Antibody Fv mutations against a methyltransferase DNA binding domain protein

The target is the methylated-DNA-[protein]-cysteine S-methyltransferase DNA binding domain-containing protein from Acidobacteriota.

Target sequence: MLLPIERAIRAIPRGKVSTYGAIARAAGFPGAARQVAKVLRRSFGLPWQRVLGAGGEIKLRGDSAIEQRLRLEAEGVRFRGRKVDMKAHEFKALRLKK

Starting antibody Fv, numbered sequentially along each chain: VH: EVQLVQSGAEVKKPGESLKISCKGSGYTFTIYFIAWVRQMPGKGLEWMGMIFPEVSYIRYSPSFQGQVTISADKSITTAYLQWSSLKASDTAMYYCARDGDDGYNPLAYWGQGTLVTVSS VL: DIVMTQTPLSSPVTLGQPASISCRSSQSLLDDDIFTYLSWLQQRPGQPPRLLIYKGSNRFSGVPDRFSGSGAGTDFTLKISRVEAEDVGVYYCMQSLESPYTFGGGTKVEIK

All structures here are computed rather than measured, so read every effect on binding as a prediction.

Design 1. Relative to the starting Fv, the first parent, would heavy-chain Tyr32 to Glu be expected to raise or lower binding? Prediction: Lower it, most likely. In the parent, this CDR-H1 ring lies against target Arg71. Glutamate could in principle pair with arginine, but the mutant yields no reliable model of the complex. The broad aromatic face may suit this spot better than a negative charge.

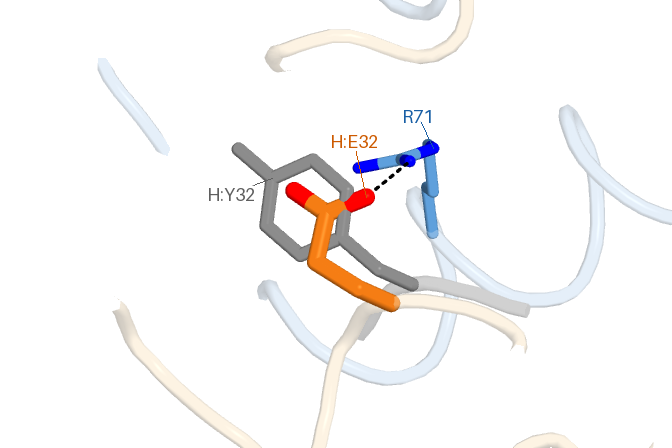
Heavy-chain Tyr32 to Glu beside target Arg71, with the old side chain gray, the new one orange and target residues blue. In every panel, a dashed line is a polar contact in that particular model; the text counts only contacts that most of the models share.

Design 2. What is the expected affinity change for heavy-chain Phe52 to Tyr? Prediction: A large decrease. Phe52, in CDR-H2, rests on Leu70 and Arg71 of a target helix. Tyrosine adds only a hydroxyl, which may be hard to fit or costly to bury there. That remains an inference, since the mutant's placement on the target is uncertain.

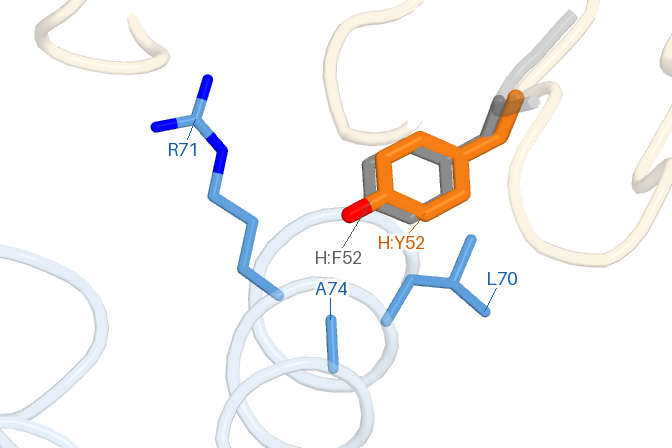
Heavy-chain Phe52 to Tyr, with target Leu70, Arg71 and Ala74.

Design 3. Would leaving light-chain Ser99 to His off the panel mean missing a better binder? Prediction: No, binding is expected to decline. This CDR-L3 serine hydrogen-bonds to target Asp63 through both its backbone and its hydroxyl. No dependable structure emerges for the mutant, but a bulky imidazole may be unable to reproduce that close arrangement.

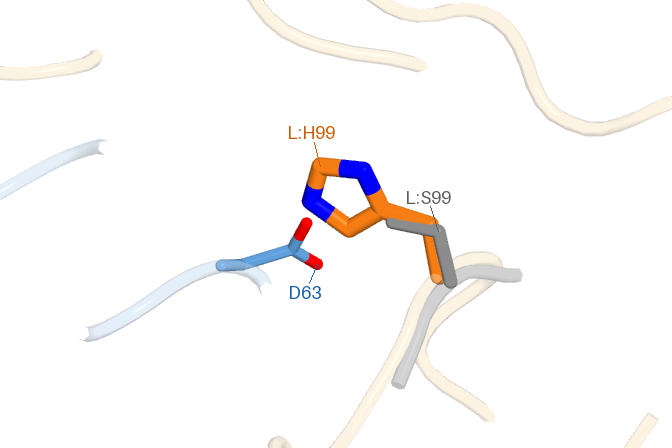
Light-chain Ser99 to His, with target Asp63.

Design 4. How would heavy-chain Asp99 to Ser affect complex formation? Prediction: Complex formation is favoured. In CDR-H3, Asp99 forms a salt bridge with target Arg71 but also sits near the negative charge of target Glu67. The small, neutral serine only grazes both. Relief from repulsion plausibly outweighs the lost bridge, and this design becomes the parent.

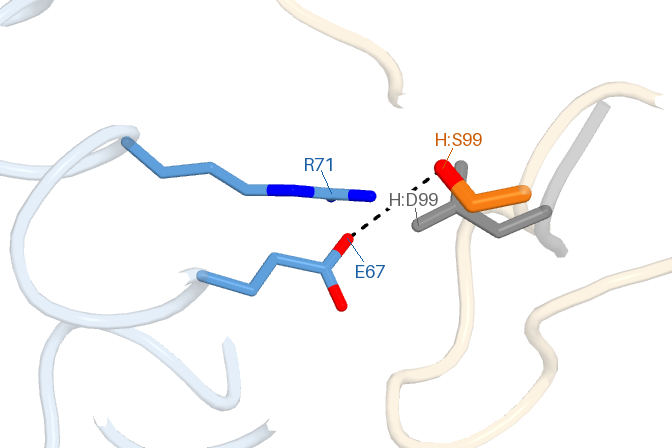
Heavy-chain Asp99 to Ser, with target Glu67 and Arg71.

Design 5. Does light-chain Asn58 to Asp outperform the parent at binding? Prediction: No, they perform alike. Asn58, in CDR-L2, hydrogen-bonds to the backbone of target Arg41 and leans on target Arg42. Aspartate hardly engages either, and a backbone hydrogen bond from heavy-chain Gly100 to target Arg71 also disappears. General attraction to the arginines may offset these losses. The parent is kept.

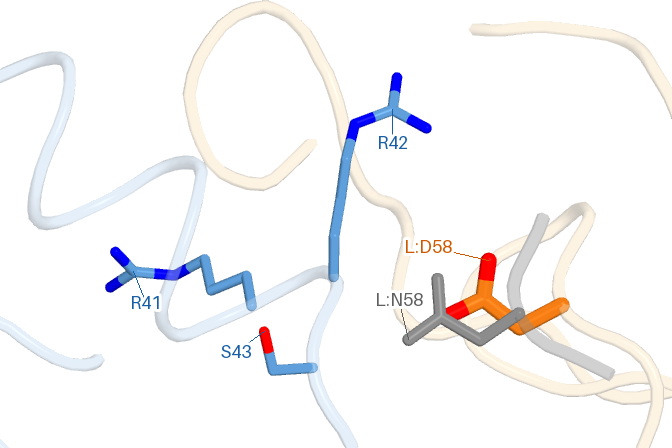
Light-chain Asn58 to Asp, with target Arg41, Arg42 and Ser43.

Design 6. Is light-chain Asn58 to Glu worth making? Prediction: Not for binding, as no change is expected. Despite its longer reach, glutamate also gives up the hydrogen bond and only brushes target Arg41 and Arg42. Elsewhere, light-chain Ile34 gains contact with target Arg34. Neither acid at this position forms a salt bridge with the nearby arginines, and Asn58 stays.

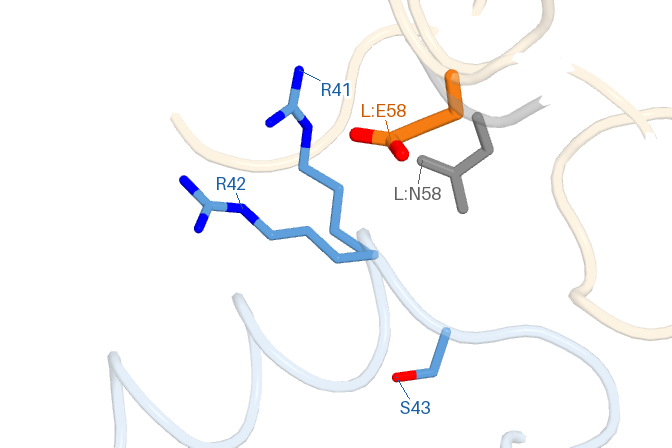
Light-chain Asn58 to Glu, with target Arg41, Arg42 and Ser43.

Design 7. Would heavy-chain Val55 to Phe, together with light-chain Tyr54 to Phe, raise or lower binding relative to the parent? Prediction: Raise it, most likely by a large margin. In CDR-H2, valine scarcely reaches target Leu70, whereas phenylalanine covers target Leu70, Glu73 and Ala74. The light-chain framework ring rests on target Phe44 with or without its hydroxyl. Heavy-chain Phe33 also gains contact with target Leu70, and light-chain Asp32 gains a salt bridge and a backbone hydrogen bond to target Arg34. Fuller coverage of the helix is a plausible cause, though this design cannot separate the two mutations. Both pass into the new parent.

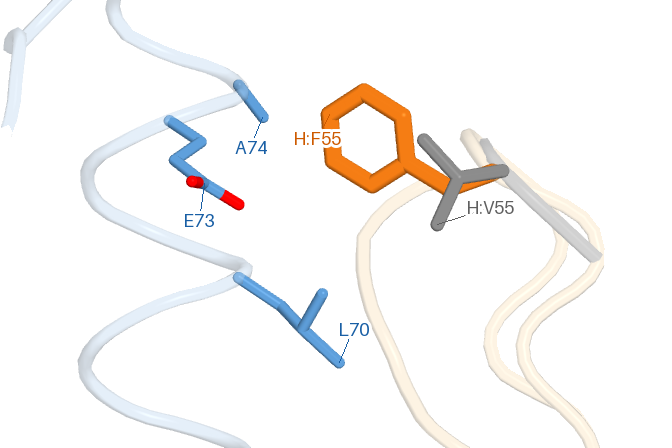
Heavy-chain Val55 to Phe, with target Leu70, Glu73 and Ala74.

Design 8. What affinity change is expected for heavy-chain Ile31 to Glu? Prediction: A decrease. The backbone of this CDR-H1 isoleucine hydrogen-bonds to target Arg71. Glutamate trades that bond for a salt bridge with target Arg14 and contact with target Ala74. Among other shifts, heavy-chain Phe52 also reaches target Ala74, while light-chain Asp32 lets go of target Arg34. The new bridge apparently fails to repay what is lost.

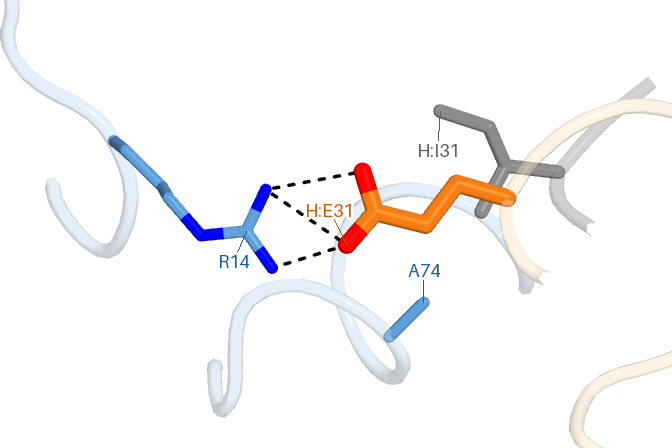
Heavy-chain Ile31 to Glu, with target Arg14 and Ala74.

Design 9. Would skipping heavy-chain Ile31 to Arg mean missing a better binder? Prediction: No, modelled binding declines sharply. Arginine keeps the backbone bond to target Arg71 but brings a positive charge close to target Arg14. Light-chain Asp32 again loses its links to target Arg34, although other light-chain contacts form. Repulsion may explain why arginine fares worse than glutamate, yet neither charge matches the neutral isoleucine.

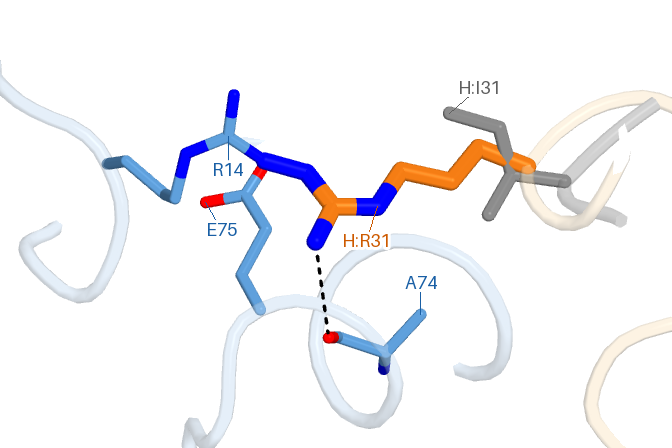
Heavy-chain Ile31 to Arg, with target Arg14, Ala74 and Glu75.

Design 10. What would heavy-chain Phe52 to Arg do to complex formation? Prediction: Complex formation is strongly disfavoured. The mutation replaces the ring lying on target Leu70 and Arg71 with a flexible, positive side chain, and the modelling settles on no trustworthy arrangement. Taken with the tyrosine result, this suggests a closely fitted site that needs a nonpolar ring.

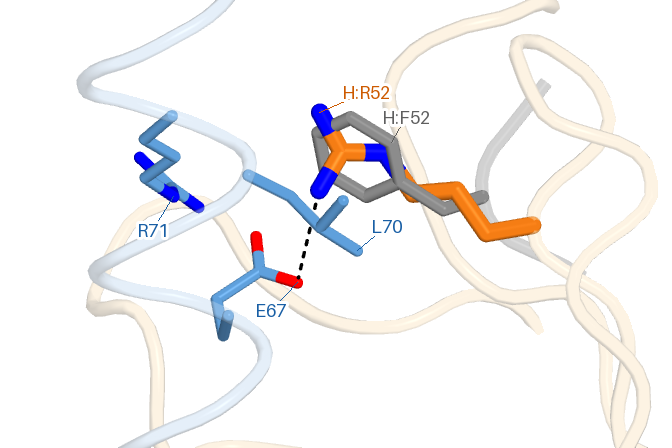
Heavy-chain Phe52 to Arg, with target Glu67, Leu70 and Arg71.

Design 11. Does light-chain Ile34 to Val bind better than the parent? Prediction: No, the two perform about equally. In CDR-L1, isoleucine touches target Arg34, Ala37, Lys38 and Arg41. The shorter valine keeps all but Arg34 and adds a backbone hydrogen bond to Arg41. Light-chain Asp32 loses its bonds to target Arg34 here too, so that loss alone probably does not explain designs 8 and 9. The parent is unchanged.

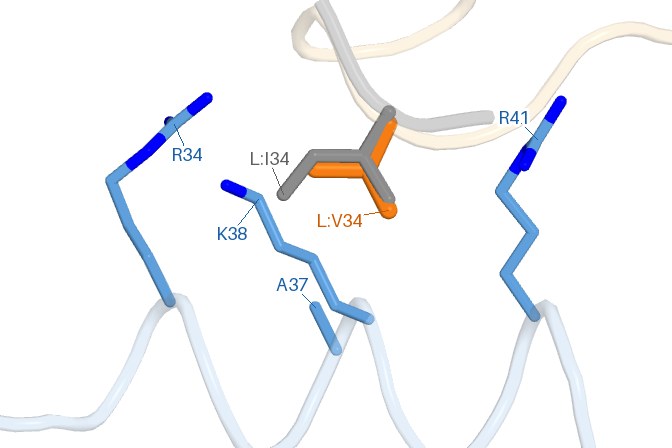
Light-chain Ile34 to Val, with target Arg34, Ala37, Lys38 and Arg41.

Design 12. Is it worth combining heavy-chain Phe55 to Ile with light-chain Asn58 to Phe? Prediction: Probably not, as binding is expected to fall. Isoleucine retains target Leu70 but no longer reaches Glu73 or Ala74, and heavy-chain Phe33 slips off Leu70. The new light-chain phenylalanine lies against target Arg41 and Arg42 but cannot make asparagine's hydrogen bond to the Arg41 backbone. Since designs 5 and 6 tolerate losing that bond, reduced helix coverage is a reasonable suspect, though either mutation could be responsible.

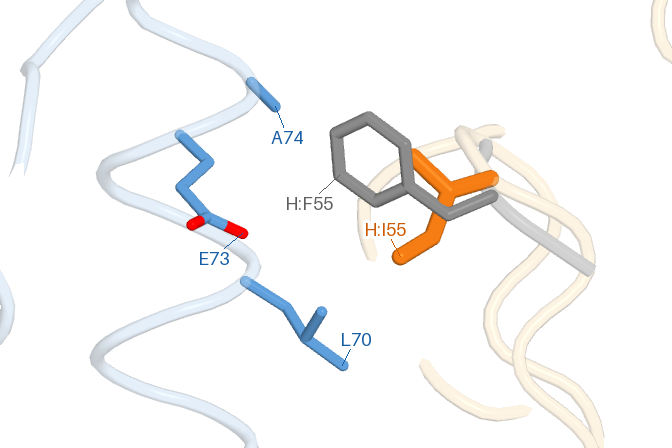
Heavy-chain Phe55 to Ile, with target Leu70, Glu73 and Ala74.

Design 13. Relative to the parent, would light-chain Phe54 to Leu raise or lower binding? Prediction: Raise it, most likely. The framework phenylalanine touches Phe44 in a target loop, while leucine makes no lasting contact with the target. Light-chain Leu30 gains a backbone hydrogen bond to target Arg61, and light-chain Asp32 loses one to target Arg34. These contacts do not readily explain the improvement. Leu54 is carried forward.

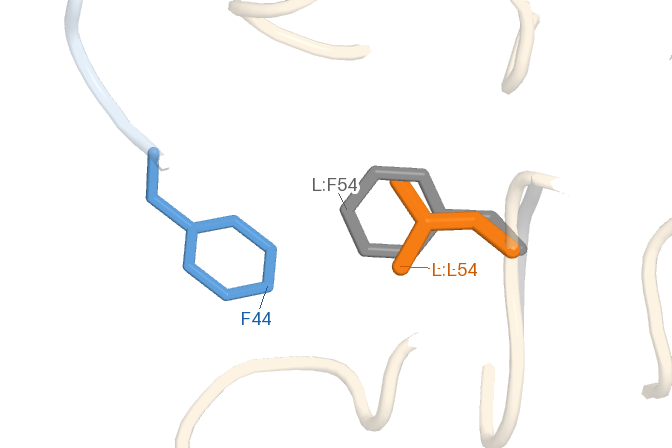
Light-chain Phe54 to Leu, with target Phe44.

Design 14. How is affinity expected to change with heavy-chain Tyr57 to Val? Prediction: It decreases. This CDR-H2 tyrosine spans target Ile66 and Leu70, a helical turn apart, whereas valine reaches only Leu70. A salt bridge between light-chain Asp33 and target Arg34 is also lost. Valine seems too short to cover this hydrophobic stretch.

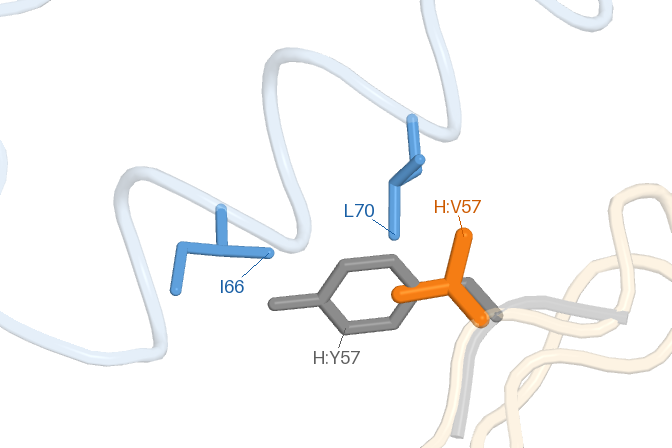
Heavy-chain Tyr57 to Val, with target Ile66 and Leu70.

Design 15. Would leaving out heavy-chain Tyr104 to Ala mean missing a better binder? Prediction: Yes, keep it, as it is expected to bind better. The CDR-H3 tyrosine sits against target Leu60, while alanine only skims target Ser64 and Glu67. Light-chain Ile34 now meets target Leu60 and leaves target Lys38. Light-chain Asp31 gains a hydrogen bond to the backbone of target Arg61 as light-chain Tyr37 loses its hold there, and the backbone of light-chain Asp33 bonds to target Arg41. Removing the large ring may let CDR-L1 settle more favourably. This design becomes the parent.

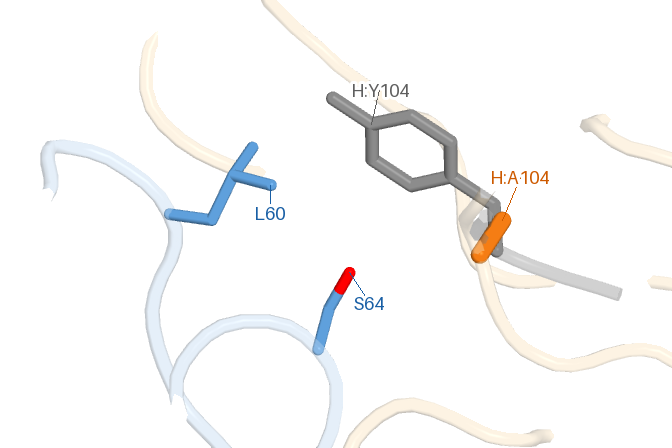
Heavy-chain Tyr104 to Ala, with target Leu60 and Ser64.

Design 16. How would heavy-chain Pro106 to Lys affect complex formation? Prediction: It leaves complex formation essentially unaffected. The CDR-H3 proline has no persistent target contact, whereas lysine hydrogen-bonds to target Ser64 and forms a salt bridge with target Glu67. Nearby, heavy-chain Asp101 switches its backbone bond from target Trp48 to Gly45, heavy-chain Asp102 loses its bond to Gly45, and heavy-chain Gly103 gains one to Ser64. The cost of desolvating lysine or loosening the loop may cancel the gains. Pro106 stays.

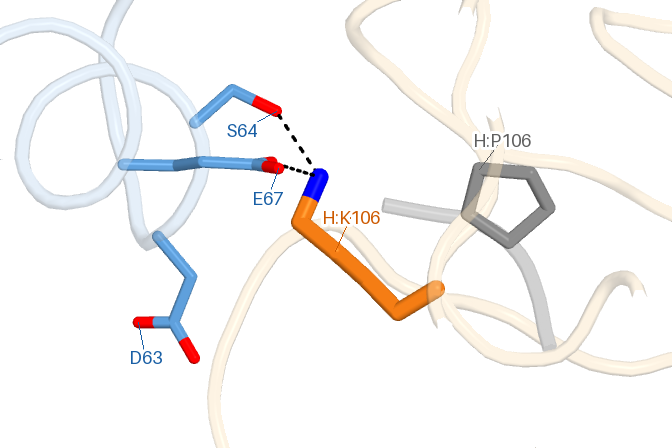
Heavy-chain Pro106 to Lys, with target Asp63, Ser64 and Glu67.

Design 17. Does heavy-chain Pro106 to Lys plus light-chain Leu30 to Glu outperform the parent at binding? Prediction: No, they perform alike. Lysine again engages target Ser64 and Glu67, with similar rearrangements in CDR-H3. In CDR-L1, leucine makes only glancing contact with target Arg61, and glutamate bonds to it through its own backbone without forming a salt bridge. Comparison with design 16 suggests that the added charge contributes little. Neither mutation is kept.

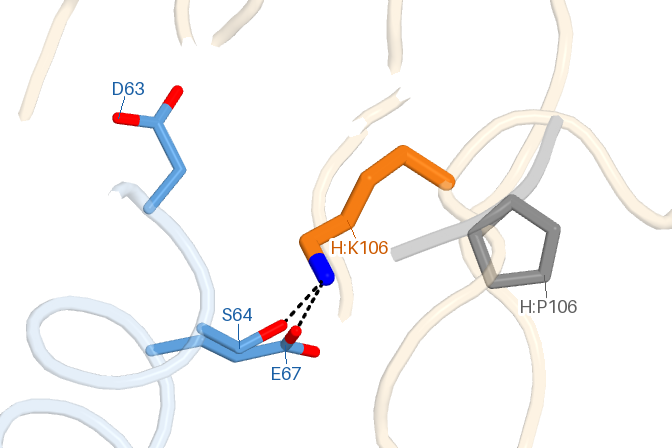
Heavy-chain Pro106 to Lys in the double mutant, with target Asp63, Ser64 and Glu67.

Design 15 is the best overall and is predicted to bind far better than the starting Fv, with a confidently modelled interface. It carries heavy-chain Val55 to Phe, Asp99 to Ser and Tyr104 to Ala, along with light-chain Tyr54 to Leu, reached by way of Phe.

Final sequence: VH: EVQLVQSGAEVKKPGESLKISCKGSGYTFTIYFIAWVRQMPGKGLEWMGMIFPEFSYIRYSPSFQGQVTISADKSITTAYLQWSSLKASDTAMYYCARSGDDGANPLAYWGQGTLVTVSS VL: DIVMTQTPLSSPVTLGQPASISCRSSQSLLDDDIFTYLSWLQQRPGQPPRLLILKGSNRFSGVPDRFSGSGAGTDFTLKISRVEAEDVGVYYCMQSLESPYTFGGGTKVEIK

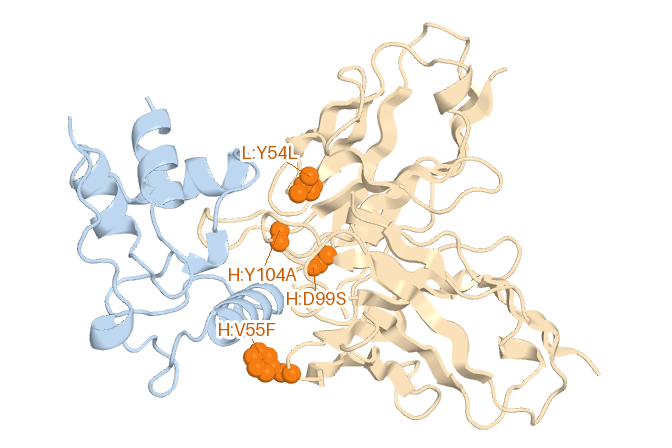
The whole final complex, with the target pale blue, the binder pale orange and side chains that differ from the start as orange spheres.

What does this target want from a binder? The predictions favour aromatic cover for the target helix from Ile66 to Ala74, supplied by heavy-chain Phe33, Phe52, Phe55 and Tyr57, all gathered around target Leu70. Target Asp63 takes polar partners: a salt bridge from heavy-chain Arg59 and hydrogen bonds from light-chain Ser99, Tyr101 and the Leu97 backbone. Light-chain Ile34 and Phe35 give target Leu60 a nonpolar surface, light-chain Asp31 pairs with target Arg61, and light-chain Lys55 and Asn58 hydrogen-bond to the target backbone at Leu40 and Arg41.

The predictions also favour small, neutral side chains at heavy-chain positions 99 and 104, and leucine over phenylalanine at light-chain position 54. On the heavy chain, they argue against either charge at 31, glutamate at 32, tyrosine or arginine at 52, and shrinking the ring at 57 or possibly 55. On the light chain, they prefer serine to histidine at 99. An added salt bridge does not by itself improve predicted binding here, while removing a poorly placed charge or a bulky ring can.